# Redesigning a nanobody against a redoxin domain-containing protein

The target is a redoxin domain-containing protein: MERKLNTTRPRLSVGNVVPNFTLKDLNDEPISRGAYRVLRHLVLVLLPNISAATQTYIEELRDSYATIHAAEGEVLVLIGEPVAQAAEVYAELDTPFHILIDSEKAVSAKFLPEGAGYGIFILDRYGALHAQWVLSAPPFPPVEDVVEWIEAIDNQCTL

The starting nanobody, numbered sequentially rather than by an antibody scheme: EVQLVESGGGLVQAGGSLRLSCAASGFTISRELAYWYRQAPGKEREWVAAINRFGETRYADSVKGRFTISRDNSKNTVYLQMNSLKPEDTAVYYCNVEDVLDDPEFLNYWGQGTQVTVSS

A model of the two together, with the target as the first chain:
Amino acid sequence: MERKLNTTRPRLSVGNVVPNFTLKDLNDEPISRGAYRVLRHLVLVLLPNISAATQTYIEELRDSYATIHAAEGEVLVLIGEPVAQAAEVYAELDTPFHILIDSEKAVSAKFLPEGAGYGIFILDRYGALHAQWVLSAPPFPPVEDVVEWIEAIDNQCTL
Amino acid sequence: EVQLVESGGGLVQAGGSLRLSCAASGFTISRELAYWYRQAPGKEREWVAAINRFGETRYADSVKGRFTISRDNSKNTVYLQMNSLKPEDTAVYYCNVEDVLDDPEFLNYWGQGTQVTVSS
């Protein structure tokens, strides 16, 4: 049975290098999208807040992280919540990937059109966009589809 | 002023080893991406190795298992340990550092290069 997604018209075009950004993680460390250039493909996950649906998706990404990492991928999650609220939840999730604070949603605005709150973006190790899901609401694409994209890119990108 | 200075090149017999150094001044290398590139005569410059601020590394297939990139933040220096050298490793080796924290543009710094010559 096909999963129906609440997609909206994307702001970004496949094939283009996406905007860079730097945001702080829970430990006040600055993390750039560019920090993995040449090293790893990237899964960017943009979430407007913490909810049961977003926490469940982060847990699914965590459970698949070893597979993503083995395909030379990395995960960054951007949360549009204040750091204090996000820090409480993050301690319980114990993710192996960075969760970055975009409380003003200034970075999300570069990636998402008006009215979309959610995005999942698949980048190669040079920052070019290969796939995206731009959504107005849950549900999210299965993490298996994200894993398949990272694996496919890694099999192609030895240039 | 910002500088990257490579050293440690020279002439070595096949099967030998060299360690290249890339000393940074005018900025702090610990938060940056660092790379080694090489360029053989008549060829395009090719990427050899990368290290990020987290200590993760990646290598070109032609050097995997023989070369190791590393960083010593206390000396503000990046290294390339080259073992089991082959004549096809002969090239000018360049250090490259990229400041990815500066959003509008990745600031890029290159060294002048150091010659590595591997004889049969």

All structures and changes in binding described here are computed predictions, not laboratory measurements.

## 1. Pro104 to Gly

With Pro104 to Gly, predicted binding is essentially unaffected. The proline, in the binder's CDR3 loop, has no stable partner, whereas glycine makes a backbone hydrogen bond to target Asn20. Nearby losses may offset this: binder Val100 gives up hydrogen bonds to target Asn20 and Ser32, and binder Asp103 its salt bridge to target Lys110. The starting design remains the parent, the best design so far.

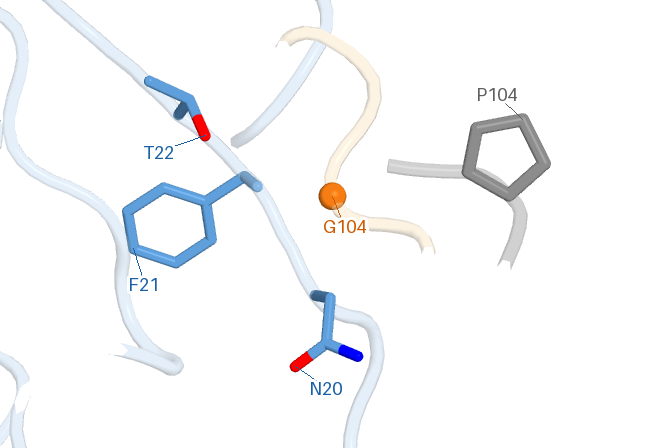
Pro104 to Gly near target Asn20, Phe21 and Thr22, with the old binder laid onto the new pose, the old side chain gray, the new residue orange and target residues blue. Here and below, any dashes link polar atoms that lie close in one sampled model; the discussion ignores those that don't recur across predictions.

## 2. Leu33 to Met, Phe54 to Leu, Phe106 to Tyr

This variant tries Leu33 to Met, Phe54 to Leu and Phe106 to Tyr; binding drops sharply, per the model. In the parent, Leu33 in CDR1 rests on target Ala35, Phe54 in CDR2 on target Ile31 and Tyr36, and Phe106 in CDR3 on target Asn20, Gly34 and Arg37. The variant cannot be placed reliably on the target, and no single change can be blamed. None is kept.

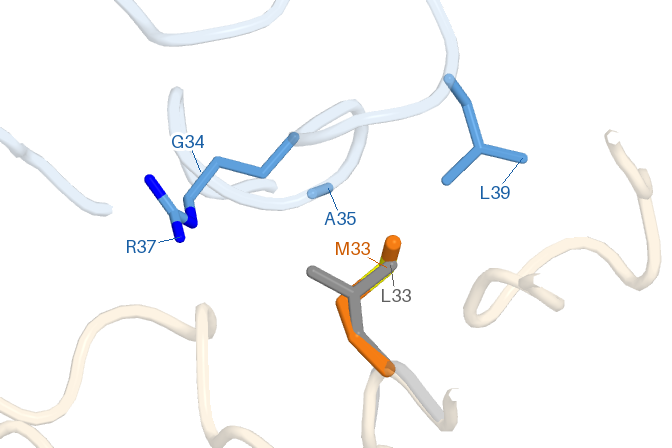
Leu33 to Met, laid onto the parent's pose, near target Ala35 and Arg37.

## 3. Arg58 to Tyr

Owing to Arg58 to Tyr, the modelled complex weakens greatly. This CDR2 arginine hydrogen-bonds to the backbone of target Val38 and lies against target Leu39 and Arg125. Tyrosine removes the like-charge pairing with Arg125, yet no dependable binding arrangement emerges, suggesting that arginine's reach and hydrogen bonding outweigh any repulsion. Arg58 stays.

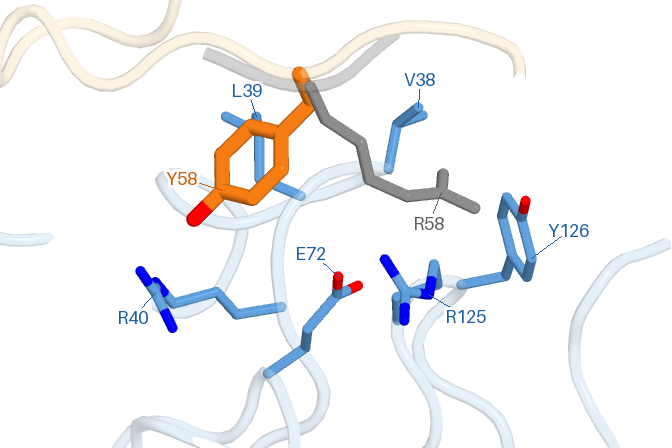
Arg58 to Tyr, laid onto the parent's pose, near target Val38, Leu39 and Arg125.

## 4. Leu101 to Phe

Carrying Leu101 to Phe, the nanobody is expected to bind about as well as the parent. The CDR3 leucine touches target Pro30, and the larger ring reaches target Thr22 too. The added contact brings no clear benefit, so the change is dropped.

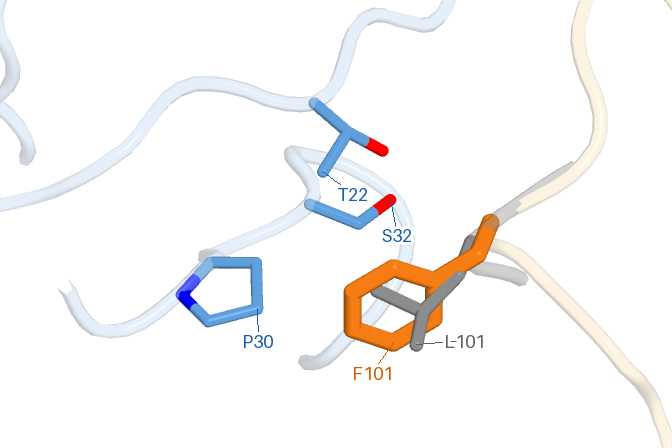
Leu101 to Phe beside target Thr22, Pro30 and Ser32.

## 5. Arg53 to Gln

The predicted grip of the Arg53 to Gln variant tightens. Arginine, in CDR2, makes a salt bridge to target Glu29 and a hydrogen bond to the backbone of target Pro30; the shorter, neutral glutamine only grazes target Pro30, Ile31 and Ala35.

Elsewhere, binder Asn52 gains a hydrogen bond to the backbone of target Ala35, and binder Leu33 and Phe54 reach target Arg37 and His98 respectively. Other contacts lapse, including binder Asp103's salt bridge. Perhaps the smaller residue lets its neighbours settle more favorably. This variant becomes the parent.

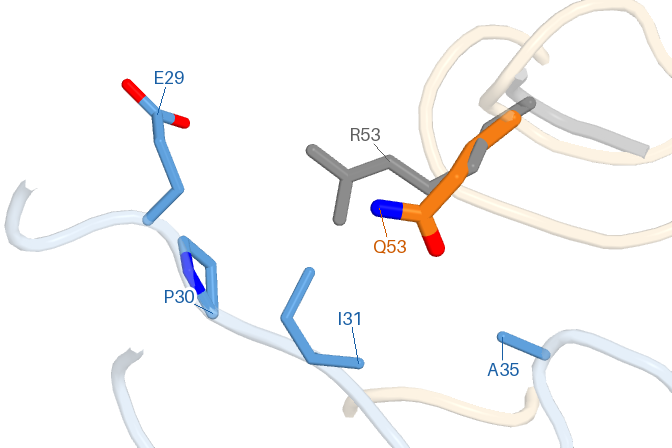
Arg53 to Gln beside target Glu29, Pro30, Ile31 and Ala35.

## 6. Glu56 to Asp

Modelled engagement of the target by the Glu56 to Asp variant persists almost unchanged. Either acid at this CDR2 position pairs with target Arg40, and aspartate also nestles against that residue and target Leu39. Losses elsewhere include the parent's salt bridge from Arg58 to target Glu72, so the trade may roughly balance. The parent stands.

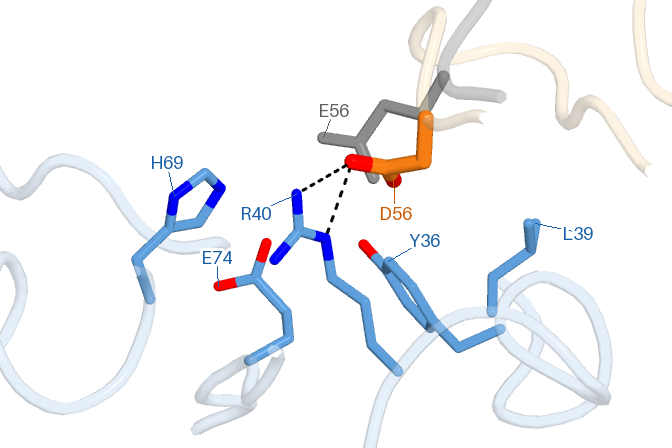
Glu56 to Asp near target Leu39, Arg40 and Glu74.

## 7. Arg58 to Trp

With Arg58 to Trp, predicted binding suffers badly. In this parent, the arginine hydrogen-bonds to the backbones of target Val38 and Thr158 and pairs with target Glu72. The bulky, uncharged tryptophan probably cannot replace that network, and the variant yields no trustworthy pose. It is discarded.

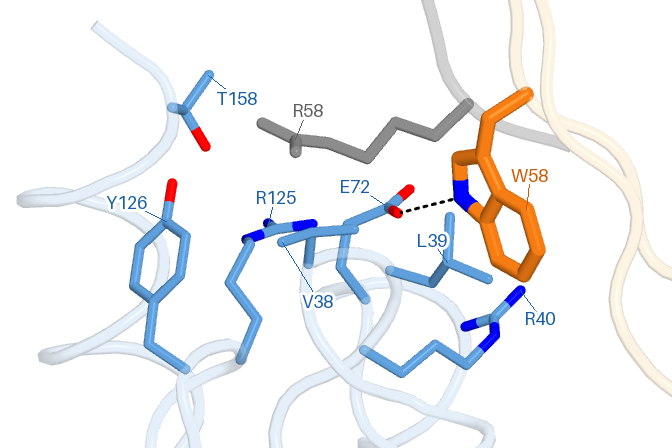
Arg58 to Trp near target Val38, Glu72, Arg125 and Thr158.

## 8. Leu33 to Ile, Arg58 to Leu, Phe106 to Tyr

This variant tries Leu33 to Ile, Arg58 to Leu and Phe106 to Tyr; computed binding falls steeply. The parent's Leu33 and Phe106 both lean on target Arg37, but the variant's placement is too uncertain to read new contacts. Losing Arg58 is a plausible cause, given variants 3 and 7, although the other changes may contribute. None is carried forward.

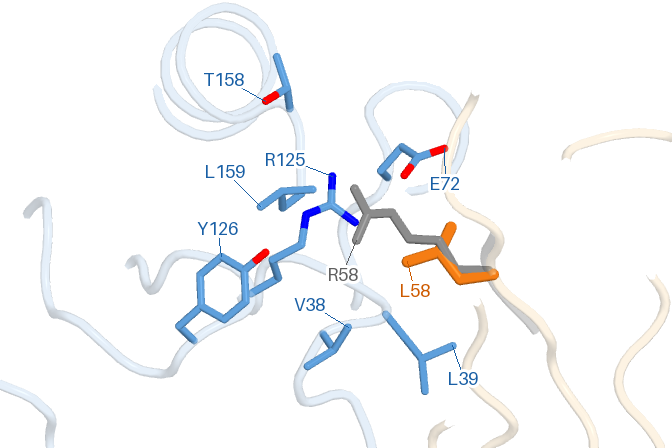
Arg58 to Leu, laid onto the parent's pose, near target Val38, Glu72 and Arg125.

## 9. Leu33 to Val, Glu56 to Asp, Pro104 to Gly

Owing to Leu33 to Val, Glu56 to Asp and Pro104 to Gly together, the predicted complex strengthens. Valine sits on target Ala35, whereas leucine meets target Arg37. Aspartate keeps the salt bridge to target Arg40 and adds packing there and on target Leu39. Glycine, like proline, only brushes target Asn20.

Binder Tyr35 gains a hydrogen bond to the backbone of target Arg37, and binder Val100 settles onto target Asn20 and Phe21, though binder Arg58 loses its salt bridge. The aspartate and glycine changes are each neutral in earlier variants, but valine is never tested alone, so the credit belongs to the combination. All three enter the new parent.

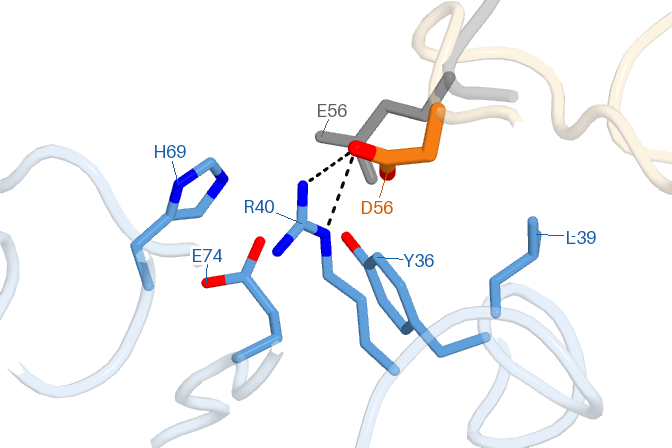
Glu56 to Asp near target Tyr36, Leu39 and Arg40.

## 10. Arg31 to Tyr

Carrying Arg31 to Tyr, the nanobody is predicted to bind more weakly than the parent. Both side chains at this CDR1 position touch target Pro30. The cost may be indirect: despite gains elsewhere, binder Asp56 loses its packing and its salt bridge with target Arg40. Arg31 is retained.

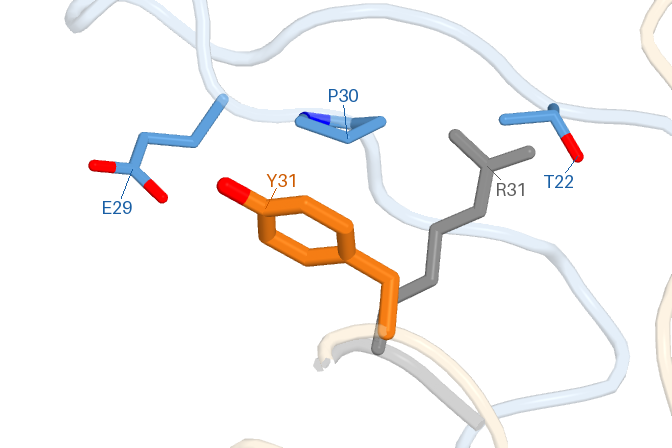
Arg31 to Tyr beside target Thr22, Glu29 and Pro30.

## 11. Leu107 to Gln

The modelled grip of the Leu107 to Gln variant loosens. Neither residue has a lasting target contact, yet binder Val100 loses its packing on target Phe21 and its backbone hydrogen bond to target Thr22. The hydrophobic leucine may help hold CDR3 in shape, and it stays.

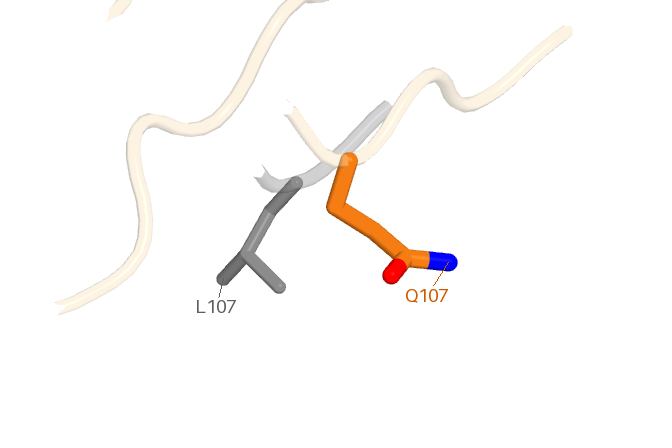
Leu107 to Gln, with no target residue close enough to draw.

## 12. Val100 to Pro

Predicted engagement of the target by the Val100 to Pro variant wanes. Valine lies against target Asn20 and Phe21 and makes a backbone hydrogen bond to target Thr22; proline instead touches target Gly34. Proline restricts the backbone and lacks an amide hydrogen, which may spoil this part of CDR3's fit. The parent is kept.

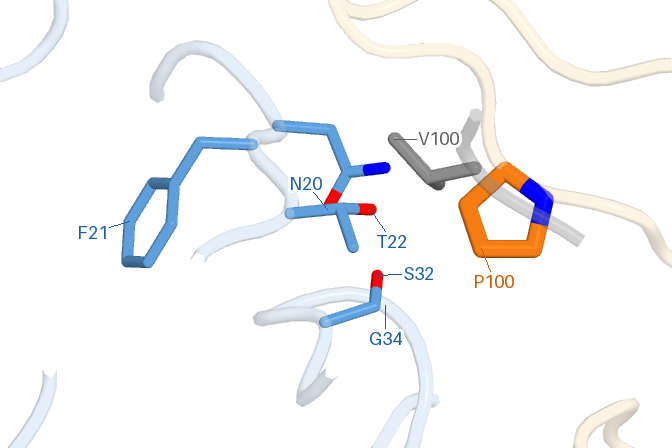
Val100 to Pro near target Asn20, Phe21, Thr22 and Gly34.

## 13. Ile51 to Asn, Asn52 to Ser, Asp56 to Leu

With Ile51 to Asn, Asn52 to Ser and Asp56 to Leu, all in CDR2, computed binding suffers heavily. Position 51 loses its faint contact with target Leu39. Serine only skims target Ala35 and Leu39, without Asn52's hydrogen bond to the Ala35 backbone. Leucine fits against target Tyr36, Leu39 and Arg40 but cannot form a salt bridge. The lost polar contacts are likely culprits, though their effects cannot be separated. The variant is set aside.

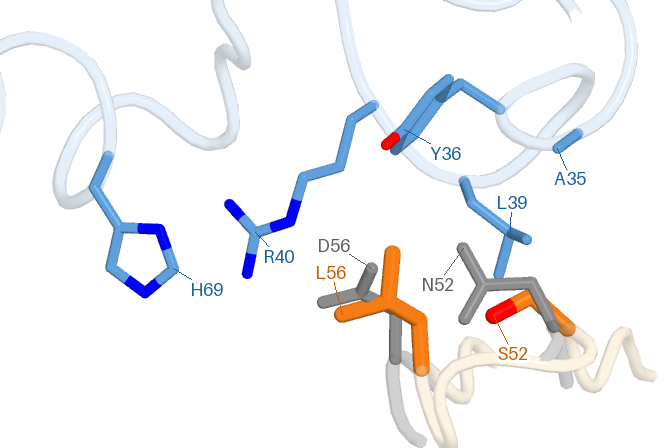
Asp56 to Leu and Asn52 to Ser near target Ala35, Tyr36, Leu39 and Arg40.

## 14. Leu101 to Phe

Leu101 to Phe is tried on the current parent; binding drops, per the model. Leucine here just reaches target Thr22, while phenylalanine presses on target Thr22 and Pro30. Binder Arg31 gains a salt bridge to target Glu29, but binder Val100 leaves target Asn20 and Phe21. That packing is absent from the starting design, which may explain why the same change is neutral in variant 4. Leu101 stays.

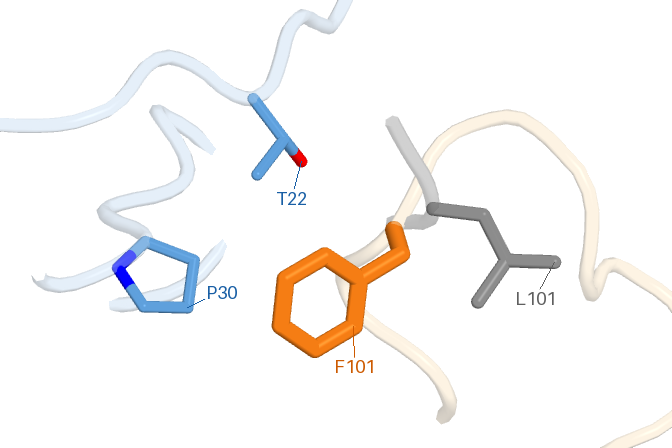
Leu101 to Phe beside target Thr22 and Pro30.

## 15. Phe54 to Thr

Owing to Phe54 to Thr, the modelled complex becomes far weaker. The ring covers target Ile31, Tyr36 and His98, whereas the small, polar threonine holds no consistent contact. Binder Asp56 also loses its packing. This largely hydrophobic and aromatic patch seems to need a substantial partner, and Phe54 remains.

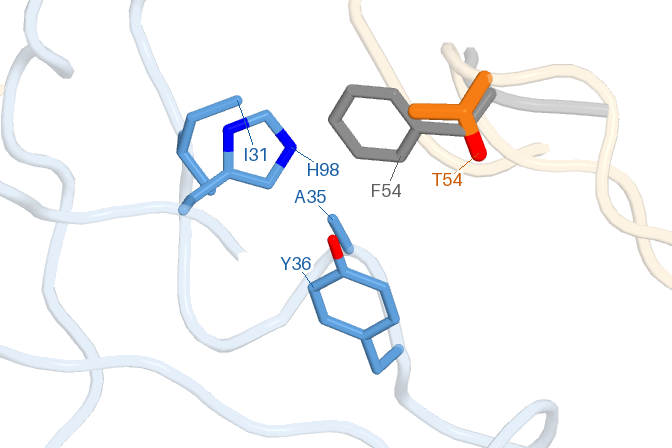
Phe54 to Thr near target Ile31, Tyr36 and His98.

## 16. Gly55 to Glu

Carrying Gly55 to Glu, the nanobody is expected to bind more strongly than the parent. Neither residue contacts the target persistently. However, binder Gln53 gains hydrogen bonds to target Glu29 and the backbone of target Pro30, and binder Arg58 recovers its salt bridge to target Glu72, while binder Asp56 slips off target Leu39. Replacing a flexible glycine may favor a better CDR2 shape. This variant becomes the parent.

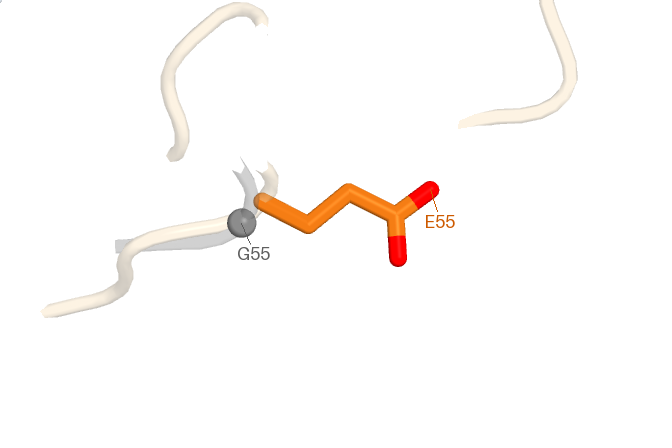
Gly55 to Glu, with no target residue close enough to draw.

## 17. Val100 to Tyr

The predicted grip of the Val100 to Tyr variant loosens. Tyrosine keeps contact with target Ser32, reaches target Gly34 and hydrogen-bonds to its backbone. It forfeits valine's packing on target Asn20 and Phe21 and the backbone hydrogen bond to target Thr22, and binder Gln53 loses its bond to target Glu29. The ring may be too large for valine's place, and the change is not kept.

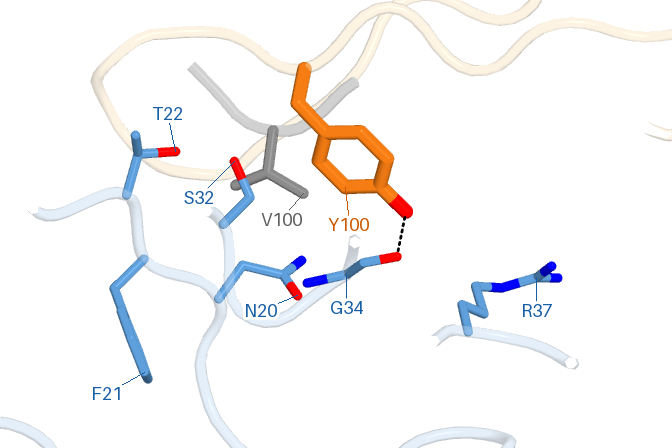
Val100 to Tyr near target Asn20, Phe21, Thr22, Ser32 and Gly34.

## What this target wants from a binder

The best design is variant 16, which carries Leu33 to Val, Arg53 to Gln, Gly55 to Glu, Glu56 to Asp and Pro104 to Gly. Its interface is confidently modelled, and it is predicted to bind far better than the start.

Its sequence: EVQLVESGGGLVQAGGSLRLSCAASGFTISREVAYWYRQAPGKEREWVAAINQFEDTRYADSVKGRFTISRDNSKNTVYLQMNSLKPEDTAVYYCNVEDVLDDGEFLNYWGQGTQVTVSS

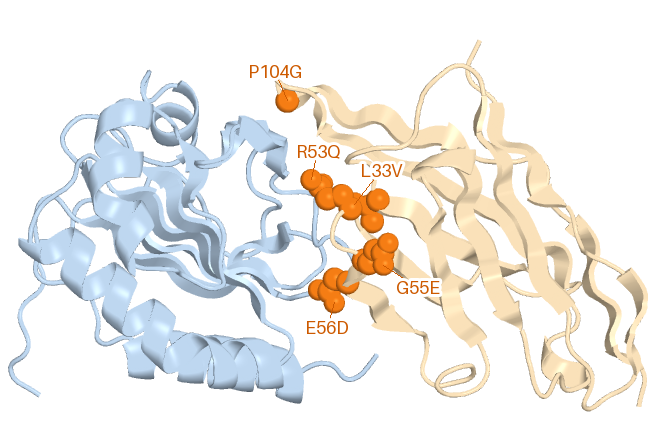
The final complex, with the target pale blue, the binder pale orange and side chains that differ from the start as orange spheres.

The predictions favor a binder anchored through CDR2. The clearest needs are arginine at 58, reaching the backbone of target Val38 and the acid of target Glu72, and a large hydrophobic ring at 54 against target Ile31, Tyr36 and His98. An acid at 56 facing target Arg40 and asparagine at 52 also appear useful, on less direct evidence. Glutamine is favored over arginine at 53, and glutamate over glycine at 55.

Around this anchor, binder Val33 meets target Ala35, binder Tyr35 and Trp47 cover target Val38, and binder Glu98 pairs with target Arg37, although none of these is tested alone. In CDR3, the predictions favor a compact valine at 100 with its backbone free to hydrogen-bond.

They argue against aromatic replacements at 58, threonine at 54, proline or tyrosine at 100, tyrosine at 31 and, in the improved design, phenylalanine at 101. Residues without a direct target contact deserve care too: leucine is preferred to glutamine at 107, perhaps because it positions the residues that do touch.